A phenylalanine sits on a strand of ferrous iron transport protein A from Burkholderiales, its aromatic ring part of a site that also takes in nearby helices and loops. That site was the target for a nanobody, altered here in successive trials. Every structure was modelled, and each verdict on binding is a prediction drawn from the modelled interface, with nothing measured.

Target sequence: MRPEVSVPVTLDDALLRQPLQVDGIDVTGAPPEWATWLSDIGFVPGERVMLLHRAAMGGDPLVARIGLSTFALRRAEAACIQVSVPAGA

Starting nanobody: QVQLQESGGGLVQPGGSLRLSCAASGRTFSTLTTSWFRQAPGKEREFVAVARGGGMPDFYADSVQGRFTVSRDDAKNTVYLQMNSLKPEDTAVYYCAILEIDDDDEVSEYWGQGTQVTVSS

Residues are numbered sequentially along each chain, without an antibody numbering scheme. Every change was made in the nanobody and judged against the parent sequence, meaning the best design up to that point.

## Trial 1: positions 105 and 109

With methionine in place of Asp105 and isoleucine in place of Glu109, both in CDR3, the design came out behind in the prediction. Met105 packed against the target's Arg65 but could not keep the aspartate's salt bridge to it. Ile109 rested on target His53, giving up hydrogen bonds to that residue and the Ala56 backbone. Losing these polar partnerships together probably outweighed the new packing.

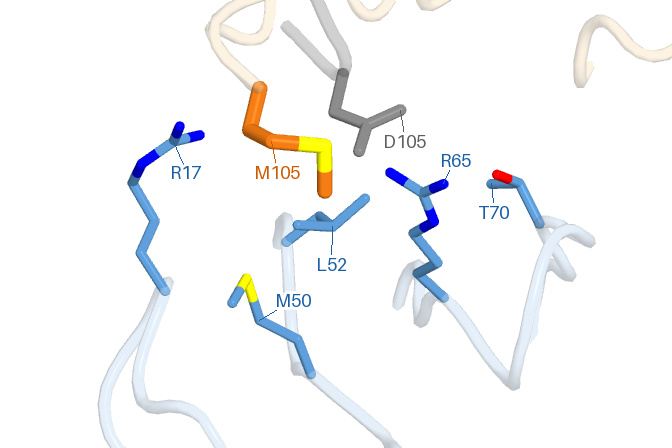
Methionine in place of Asp105 near target Arg17, Leu52 and Arg65, with the old side chain gray, the new one orange and target residues blue. Only one of the repeated predictions is pictured each time, with dashes for its possible hydrogen bonds; the discussion ignores those that don't recur across predictions.

## Trial 2: positions 53 and 56

Tryptophan in place of Gly53 and phenylalanine in place of Met56, both in CDR2, left predicted affinity about the same. Where glycine had made no steady contact, Trp53 packed on target Ser69 and Phe71 and hydrogen-bonded to the Thr70 backbone. Phe56 extended the methionine's contact with target Ile41 to Trp37, Leu38, Phe71 and Glu77. The binder's Glu109 lost its bond to target His53, and the extra packing brought no net gain.

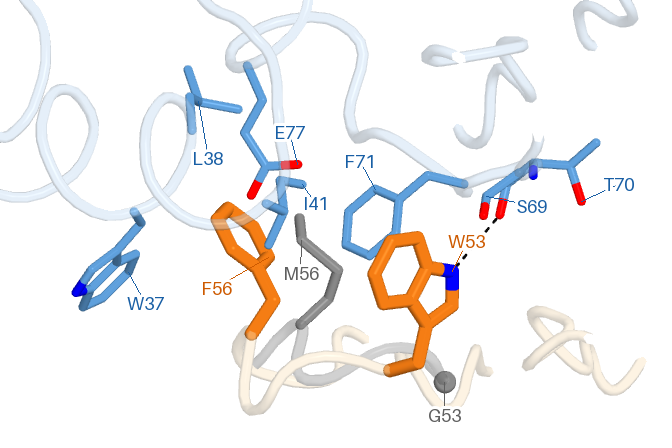
Tryptophan in place of Gly53 and phenylalanine in place of Met56, with target Trp37, Ile41, Ser69 and Phe71.

## Trial 3: positions 54 and 101

Glutamine in place of Gly54 in CDR2, with valine in place of Ile101 in CDR3, came out level in the prediction. Gln54 gained a hydrogen bond to the target's Thr70 backbone and packed on Phe71, which glycine had only grazed. The shorter Val101 nearly lost touch with target Thr70, so the effects may have cancelled.

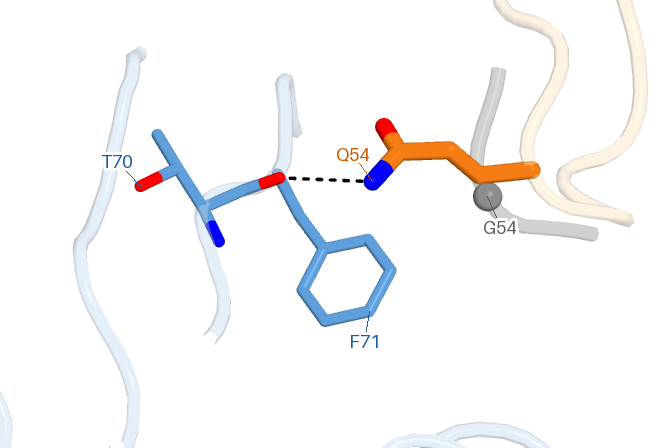
Glutamine in place of Gly54, beside target Thr70 and Phe71.

## Trial 4: positions 56 and 101

Predicted affinity was lower with phenylalanine in place of Met56 and glycine in place of Ile101. Phe56 added target Trp37 to the existing Ile41 contact, while Gly101 had no side chain to lay against target Thr70. Lost packing and a floppier CDR3 are plausible costs, though neither change was tested alone.

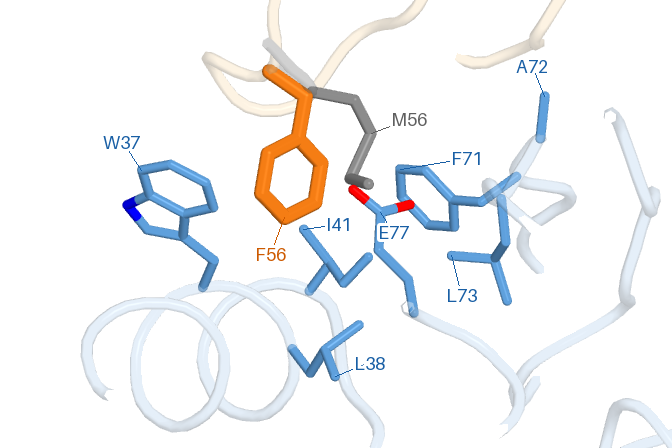
Phenylalanine in place of Met56, with target Trp37, Ile41 and Phe71.

## Trial 5: positions 32 and 59

Lysine in place of Leu32 in CDR1 and isoleucine in place of Phe59 in CDR2 came out far ahead in the prediction. The nanobody shifted on the target. Lys32 only brushed target Thr70, giving up the leucine's packing there and on Val63. Ile59 kept the phenylalanine's contact with target Arg74 and added Pro61 and Leu73, nonpolar partners suited to its branched side chain.

The binder's Arg52 now packed on target Phe71, although it also lay near the like charge of Arg74, and some CDR3 contacts disappeared. The gain may have belonged to the new pose as a whole. Both changes entered the parent sequence.

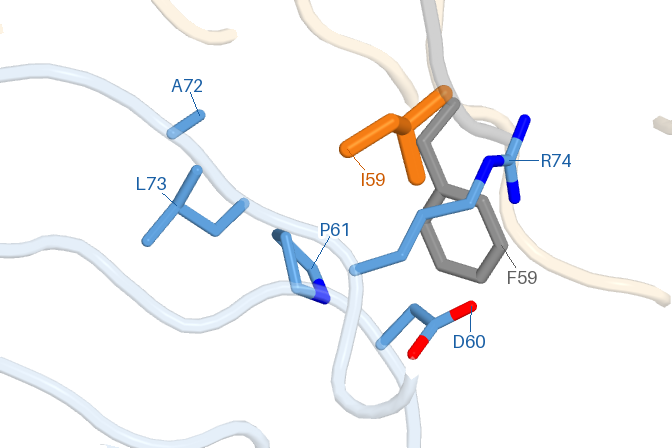
Isoleucine in place of Phe59 near target Pro61, Leu73 and Arg74, with the old binder laid onto the new pose.

## Trial 6: positions 31 and 59

Arginine in place of Thr31 in CDR1, together with phenylalanine in place of Ile59, made predicted affinity much lower. Thr31 had lacked a steady contact, and Arg31 merely skimmed target Ser69 and Thr70. Phe59 touched the same target residues as isoleucine: Pro61, Leu73 and Arg74. The contacts did not explain the drop.

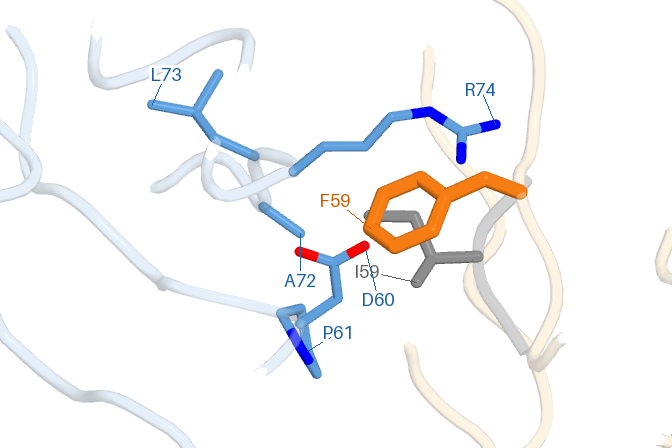
Phenylalanine in place of Ile59, with target Pro61, Leu73 and Arg74.

## Trial 7: positions 105 and 107

The design fell far behind in the prediction with glutamate in place of Asp105 and proline in place of Val107. Asp105 had been forming salt bridges with target Arg48 and Arg65, yet the longer Glu105 held no steady contact despite its identical charge. Pro107 largely lost the valine's packing on target Arg17. Proline may have reshaped CDR3, and the binder's Arg52 and Met56 also came away from target Phe71.

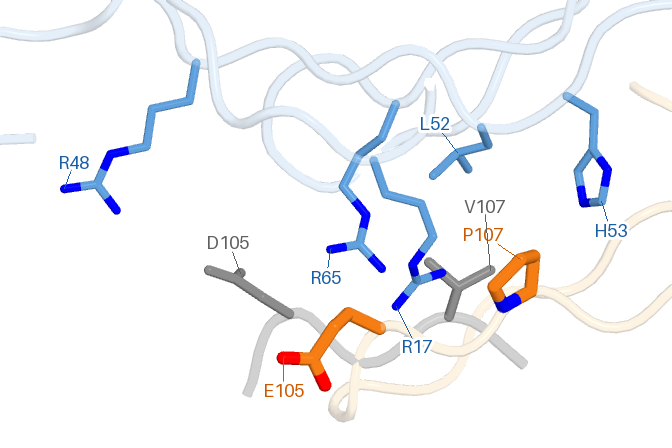
Glutamate in place of Asp105 and proline in place of Val107, near target Arg17, Arg48 and Arg65.

## Trial 8: positions 52 and 54

Glycine in place of Arg52 and tyrosine in place of Gly54 gave a much lower predicted affinity. No reliable pose emerged, so the new contacts were unknown. Arg52 had packed on target Phe71 and Ala72, hydrogen-bonded to the Ala72 backbone and formed a salt bridge with Glu77. Removing that anchor is a likely cause, but a tyrosine crowding the space near target Ile41 could have contributed.

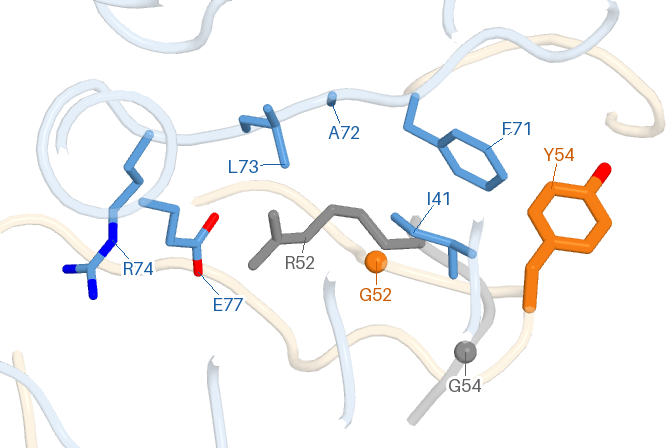
Glycine in place of Arg52 and tyrosine in place of Gly54, with target Ile41, Phe71, Ala72 and Glu77.

## Trial 9: positions 50 and 99

Pairing isoleucine in place of Val50 in CDR2 with asparagine in place of Leu99 in CDR3 put the design far behind in the prediction. Ile50 kept target Ala72 and added Pro61. Leu99 had packed on target Val63 and made a backbone hydrogen bond to Thr70, whereas Asn99 hardly reached either. In this combination, the binder seems to have sat less snugly against the target's strands.

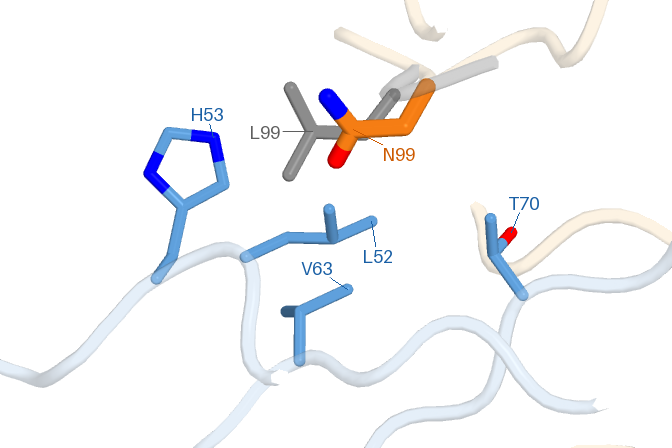
Asparagine in place of Leu99, near target Val63 and Thr70.

## Trial 10: positions 31 and 59

Predicted affinity was far lower with glutamine in place of Thr31 and tyrosine in place of Ile59. Gln31, like threonine, found no steady partner. Tyr59 hydrogen-bonded to target Asp60 but lost Pro61, and the pose shifted, separating the binder's Val50 from target Ala72 and its Arg52 from target Phe71. The new bond apparently did not repay the disturbed packing.

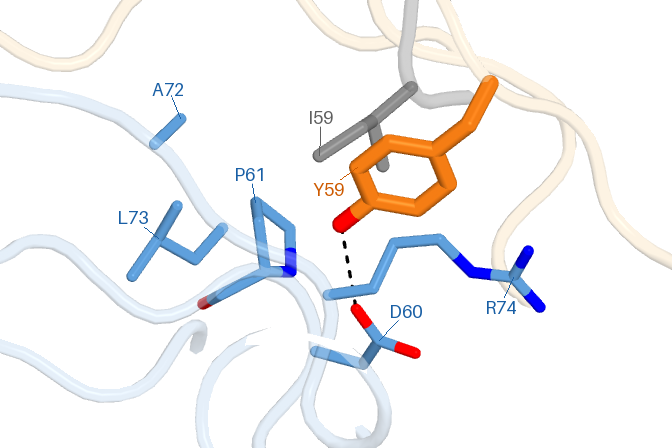
Tyrosine in place of Ile59, with target Asp60, Pro61, Leu73 and Arg74.

## Trial 11: positions 33 and 105

Leucine in place of Thr33 in CDR1 and tryptophan in place of Asp105 made little difference to predicted affinity. Leu33 traded a hydrogen bond with the target's Ala72 backbone for packing on Val63. Trp105 gave up the salt bridges but spread across target Leu52, Arg65, Leu68 and Ser69, with a backbone hydrogen bond to Arg17. Broad packing may have compensated for the missing charge.

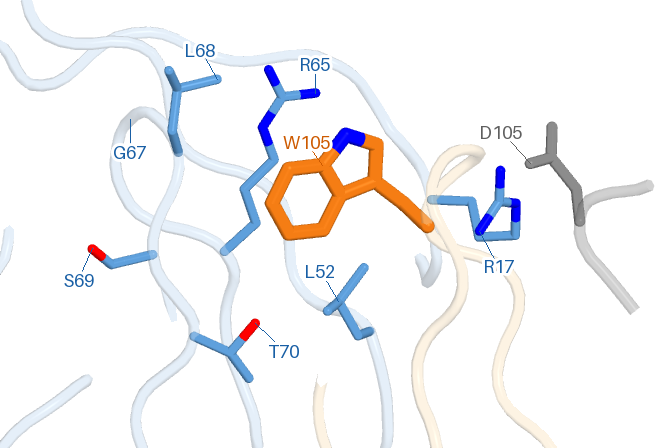
Tryptophan in place of Asp105 near target Arg17, Leu52, Arg65 and Leu68, with the old binder laid onto the new pose.

## Trial 12: positions 32 and 101

The prediction was about even for isoleucine in place of Lys32 and alanine in place of Ile101. Position 32 still only grazed target Thr70, and Ala101 packed on target Arg65 as isoleucine had. The binder's Thr31 and Thr33 gained hydrogen bonds to the target's Thr70 backbone, while its Leu99 lost a bond to that residue. Neither replaced side chain seemed essential in this pose.

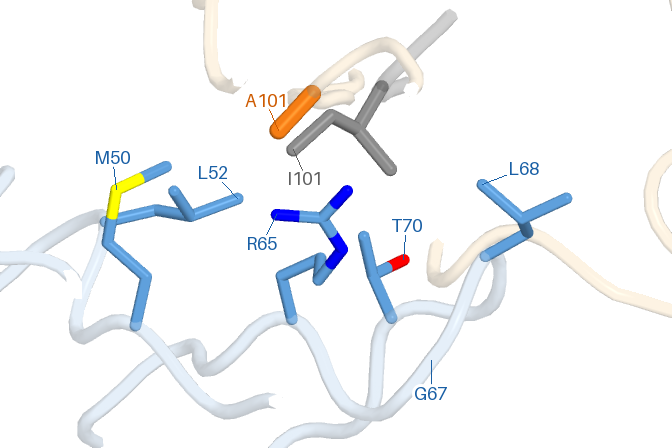
Alanine in place of Ile101, with target Arg65, Leu68 and Thr70.

## Trial 13: positions 33 and 59

Serine in place of Thr33 and phenylalanine in place of Ile59 came out neither ahead nor behind in the prediction. Ser33 kept the hydrogen bond to the target's Ala72 backbone and added packing on Phe71. Phe59 retained the isoleucine's partners and added target Asp60. Given trial 6, the effect of this ring appeared to depend on the accompanying change.

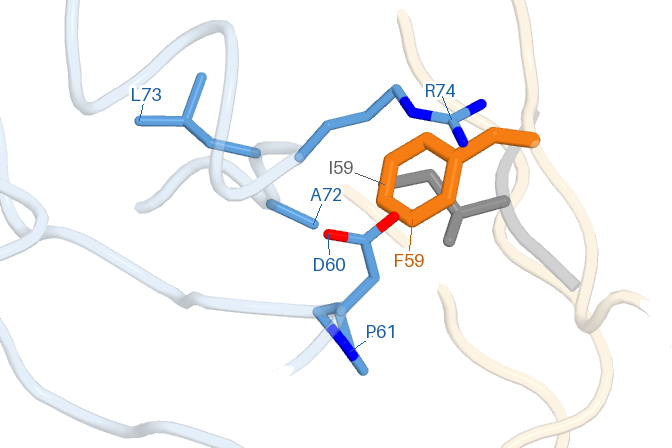
Phenylalanine in place of Ile59, beside target Asp60, Pro61, Leu73 and Arg74.

## Trial 14: positions 32 and 58

With histidine in place of Lys32 and glutamine in place of Asp58 in CDR2, predicted affinity held steady. His32 stayed at the fringe of target Thr70. Gln58 kept the hydrogen bond to target Arg74, which came from the binder's backbone and so presumably needed no negative charge.

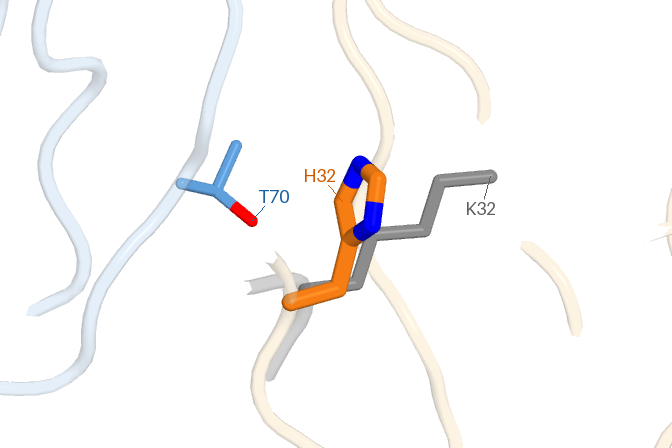
Histidine in place of Lys32, near target Thr70.

## Trial 15: positions 32 and 58

Proline in place of Lys32 and tyrosine in place of Asp58 landed far behind in the prediction. Neither made a steady contact, and the backbone bond to target Arg74 vanished. The pose moved, taking the binder's Val50 off target Ala72 and its Arg52 off target Phe71. Either proline's rigidity or tyrosine's bulk could have unsettled the fit.

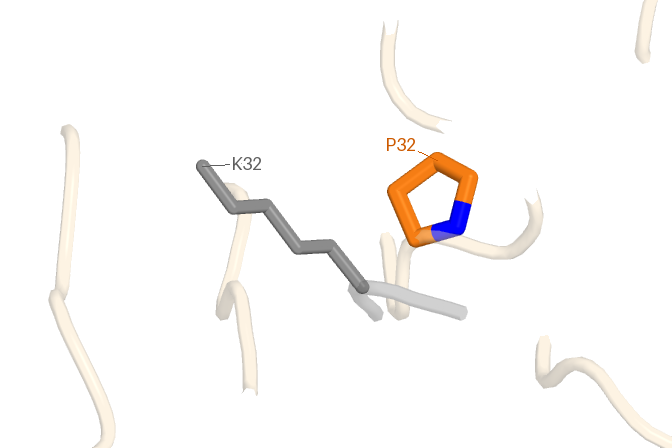
Proline in place of Lys32, with the old binder laid onto the new pose and no target residue close enough to draw.

## Trial 16: positions 31 and 33

Predicted affinity was higher with arginine in place of Thr31 and alanine in place of Thr33. Position 31, previously without a steady partner, now packed on target Ser69. Ala33 exchanged the threonine's contacts with target Ala72 for packing on Thr70 and Phe71, and both new residues bonded backbone to backbone with Thr70. A smaller side chain at 33 may have let CDR1 approach the strand, something Arg31 had scarcely managed in trial 6. Both changes joined the parent sequence.

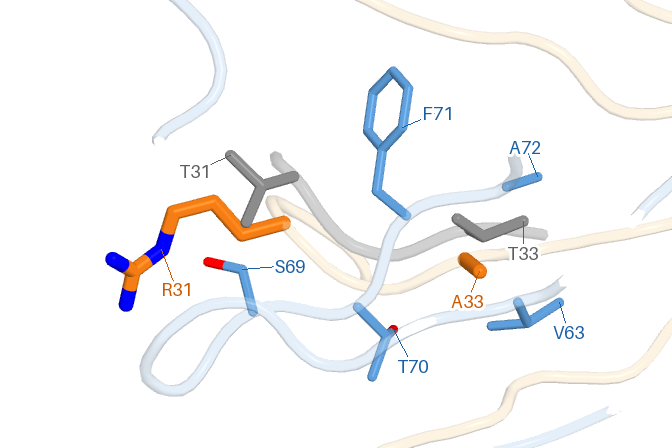
Arginine in place of Thr31 and alanine in place of Thr33, with target Ser69, Thr70, Phe71 and Ala72.

## Trial 17: positions 53 and 99

Tryptophan in place of Gly53, with asparagine in place of Leu99, came out ahead in the prediction. Glycine had just brushed target Phe71, but Trp53 packed on it, Ile41 and Ser69, and hydrogen-bonded to the Thr70 backbone. Asn99 lost target Leu52 but, unlike in trial 9, packed on Val63 and Thr70 and preserved the backbone bond. Each change had appeared before without a gain, so their partners or the remodelled CDR1 probably mattered. Both were carried into the parent sequence.

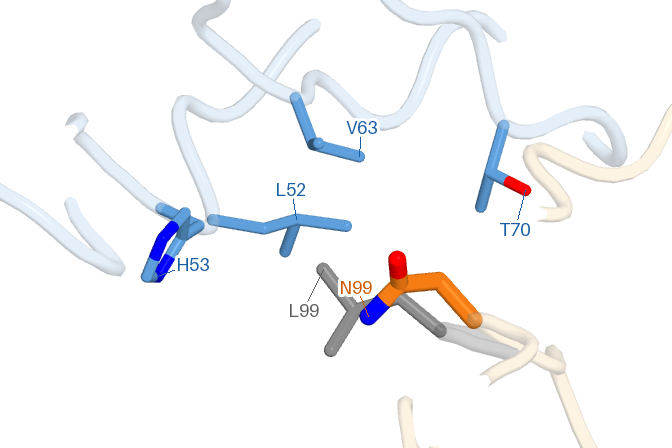
Asparagine in place of Leu99, with target Leu52, Val63 and Thr70.

## Trial 18: positions 31 and 33

Leucine in place of Arg31 and valine in place of Ala33 left predicted affinity roughly unchanged. Leu31 dropped the arginine's hydrogen bonds to target Ser69 and the Ile41 backbone but stayed paired with the Thr70 backbone. Val33 lost its own backbone-to-backbone bond while adding packing on target Val63 and Ala72, perhaps an even trade.

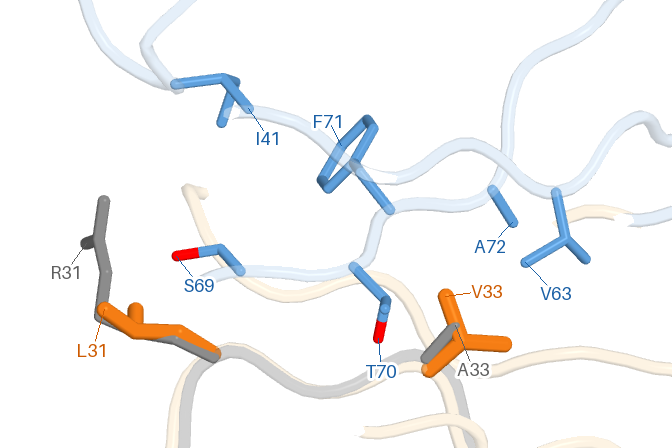
Leucine in place of Arg31 and valine in place of Ala33, near target Ile41, Val63, Ser69 and Thr70.

## What the target wants

The best design came from trial 17. It carried Arg31, Lys32, Ala33, Trp53, Ile59 and Asn99, had a confidently modelled interface, and finished far ahead of the starting nanobody in the prediction.

Final sequence: QVQLQESGGGLVQPGGSLRLSCAASGRTFSRKATSWFRQAPGKEREFVAVARWGGMPDIYADSVQGRFTVSRDDAKNTVYLQMNSLKPEDTAVYYCAINEIDDDDEVSEYWGQGTQVTVSS

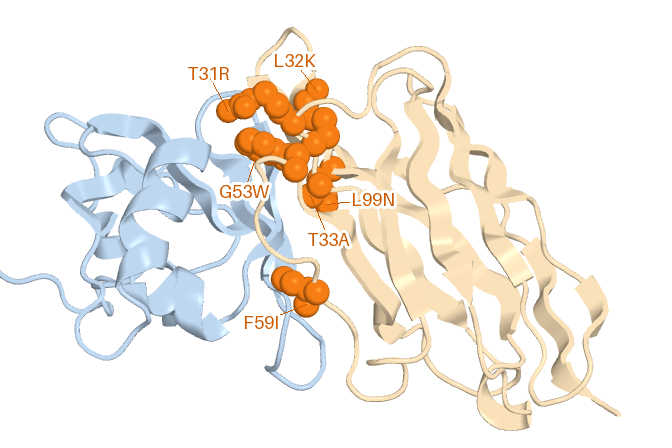
The whole final complex, with the target pale blue, the binder pale orange and side chains that differ from the start as orange spheres.

The predictions favor a binder that lies close along the target's strand from Ser69 to Ala72. Binder positions 31, 33 and 99 supplied backbone hydrogen bonds to target Thr70, with arginine at 31 and a small residue at 33 in the best combination. Around target Phe71, they favor arginine at 52 reaching to Glu77, tryptophan at 53, and methionine at 56 covering Trp37 and Ile41. Isoleucine at 59 suited target Pro61, Leu73 and Arg74, while phenylalanine depended on context. Near target Arg65, aspartate at 105 offered a salt bridge, though tryptophan's packing was a workable alternative alongside Leu33.

The predictions argue against combinations that remove the binder's Arg52, put proline at 32 or 107, or put tyrosine at 54, 58 or 59. All those changes came in pairs, so individual blame remains uncertain. Added contacts alone were a poor guide, and the favored designs kept the binder's Arg52 seated against target Phe71 and Ala72.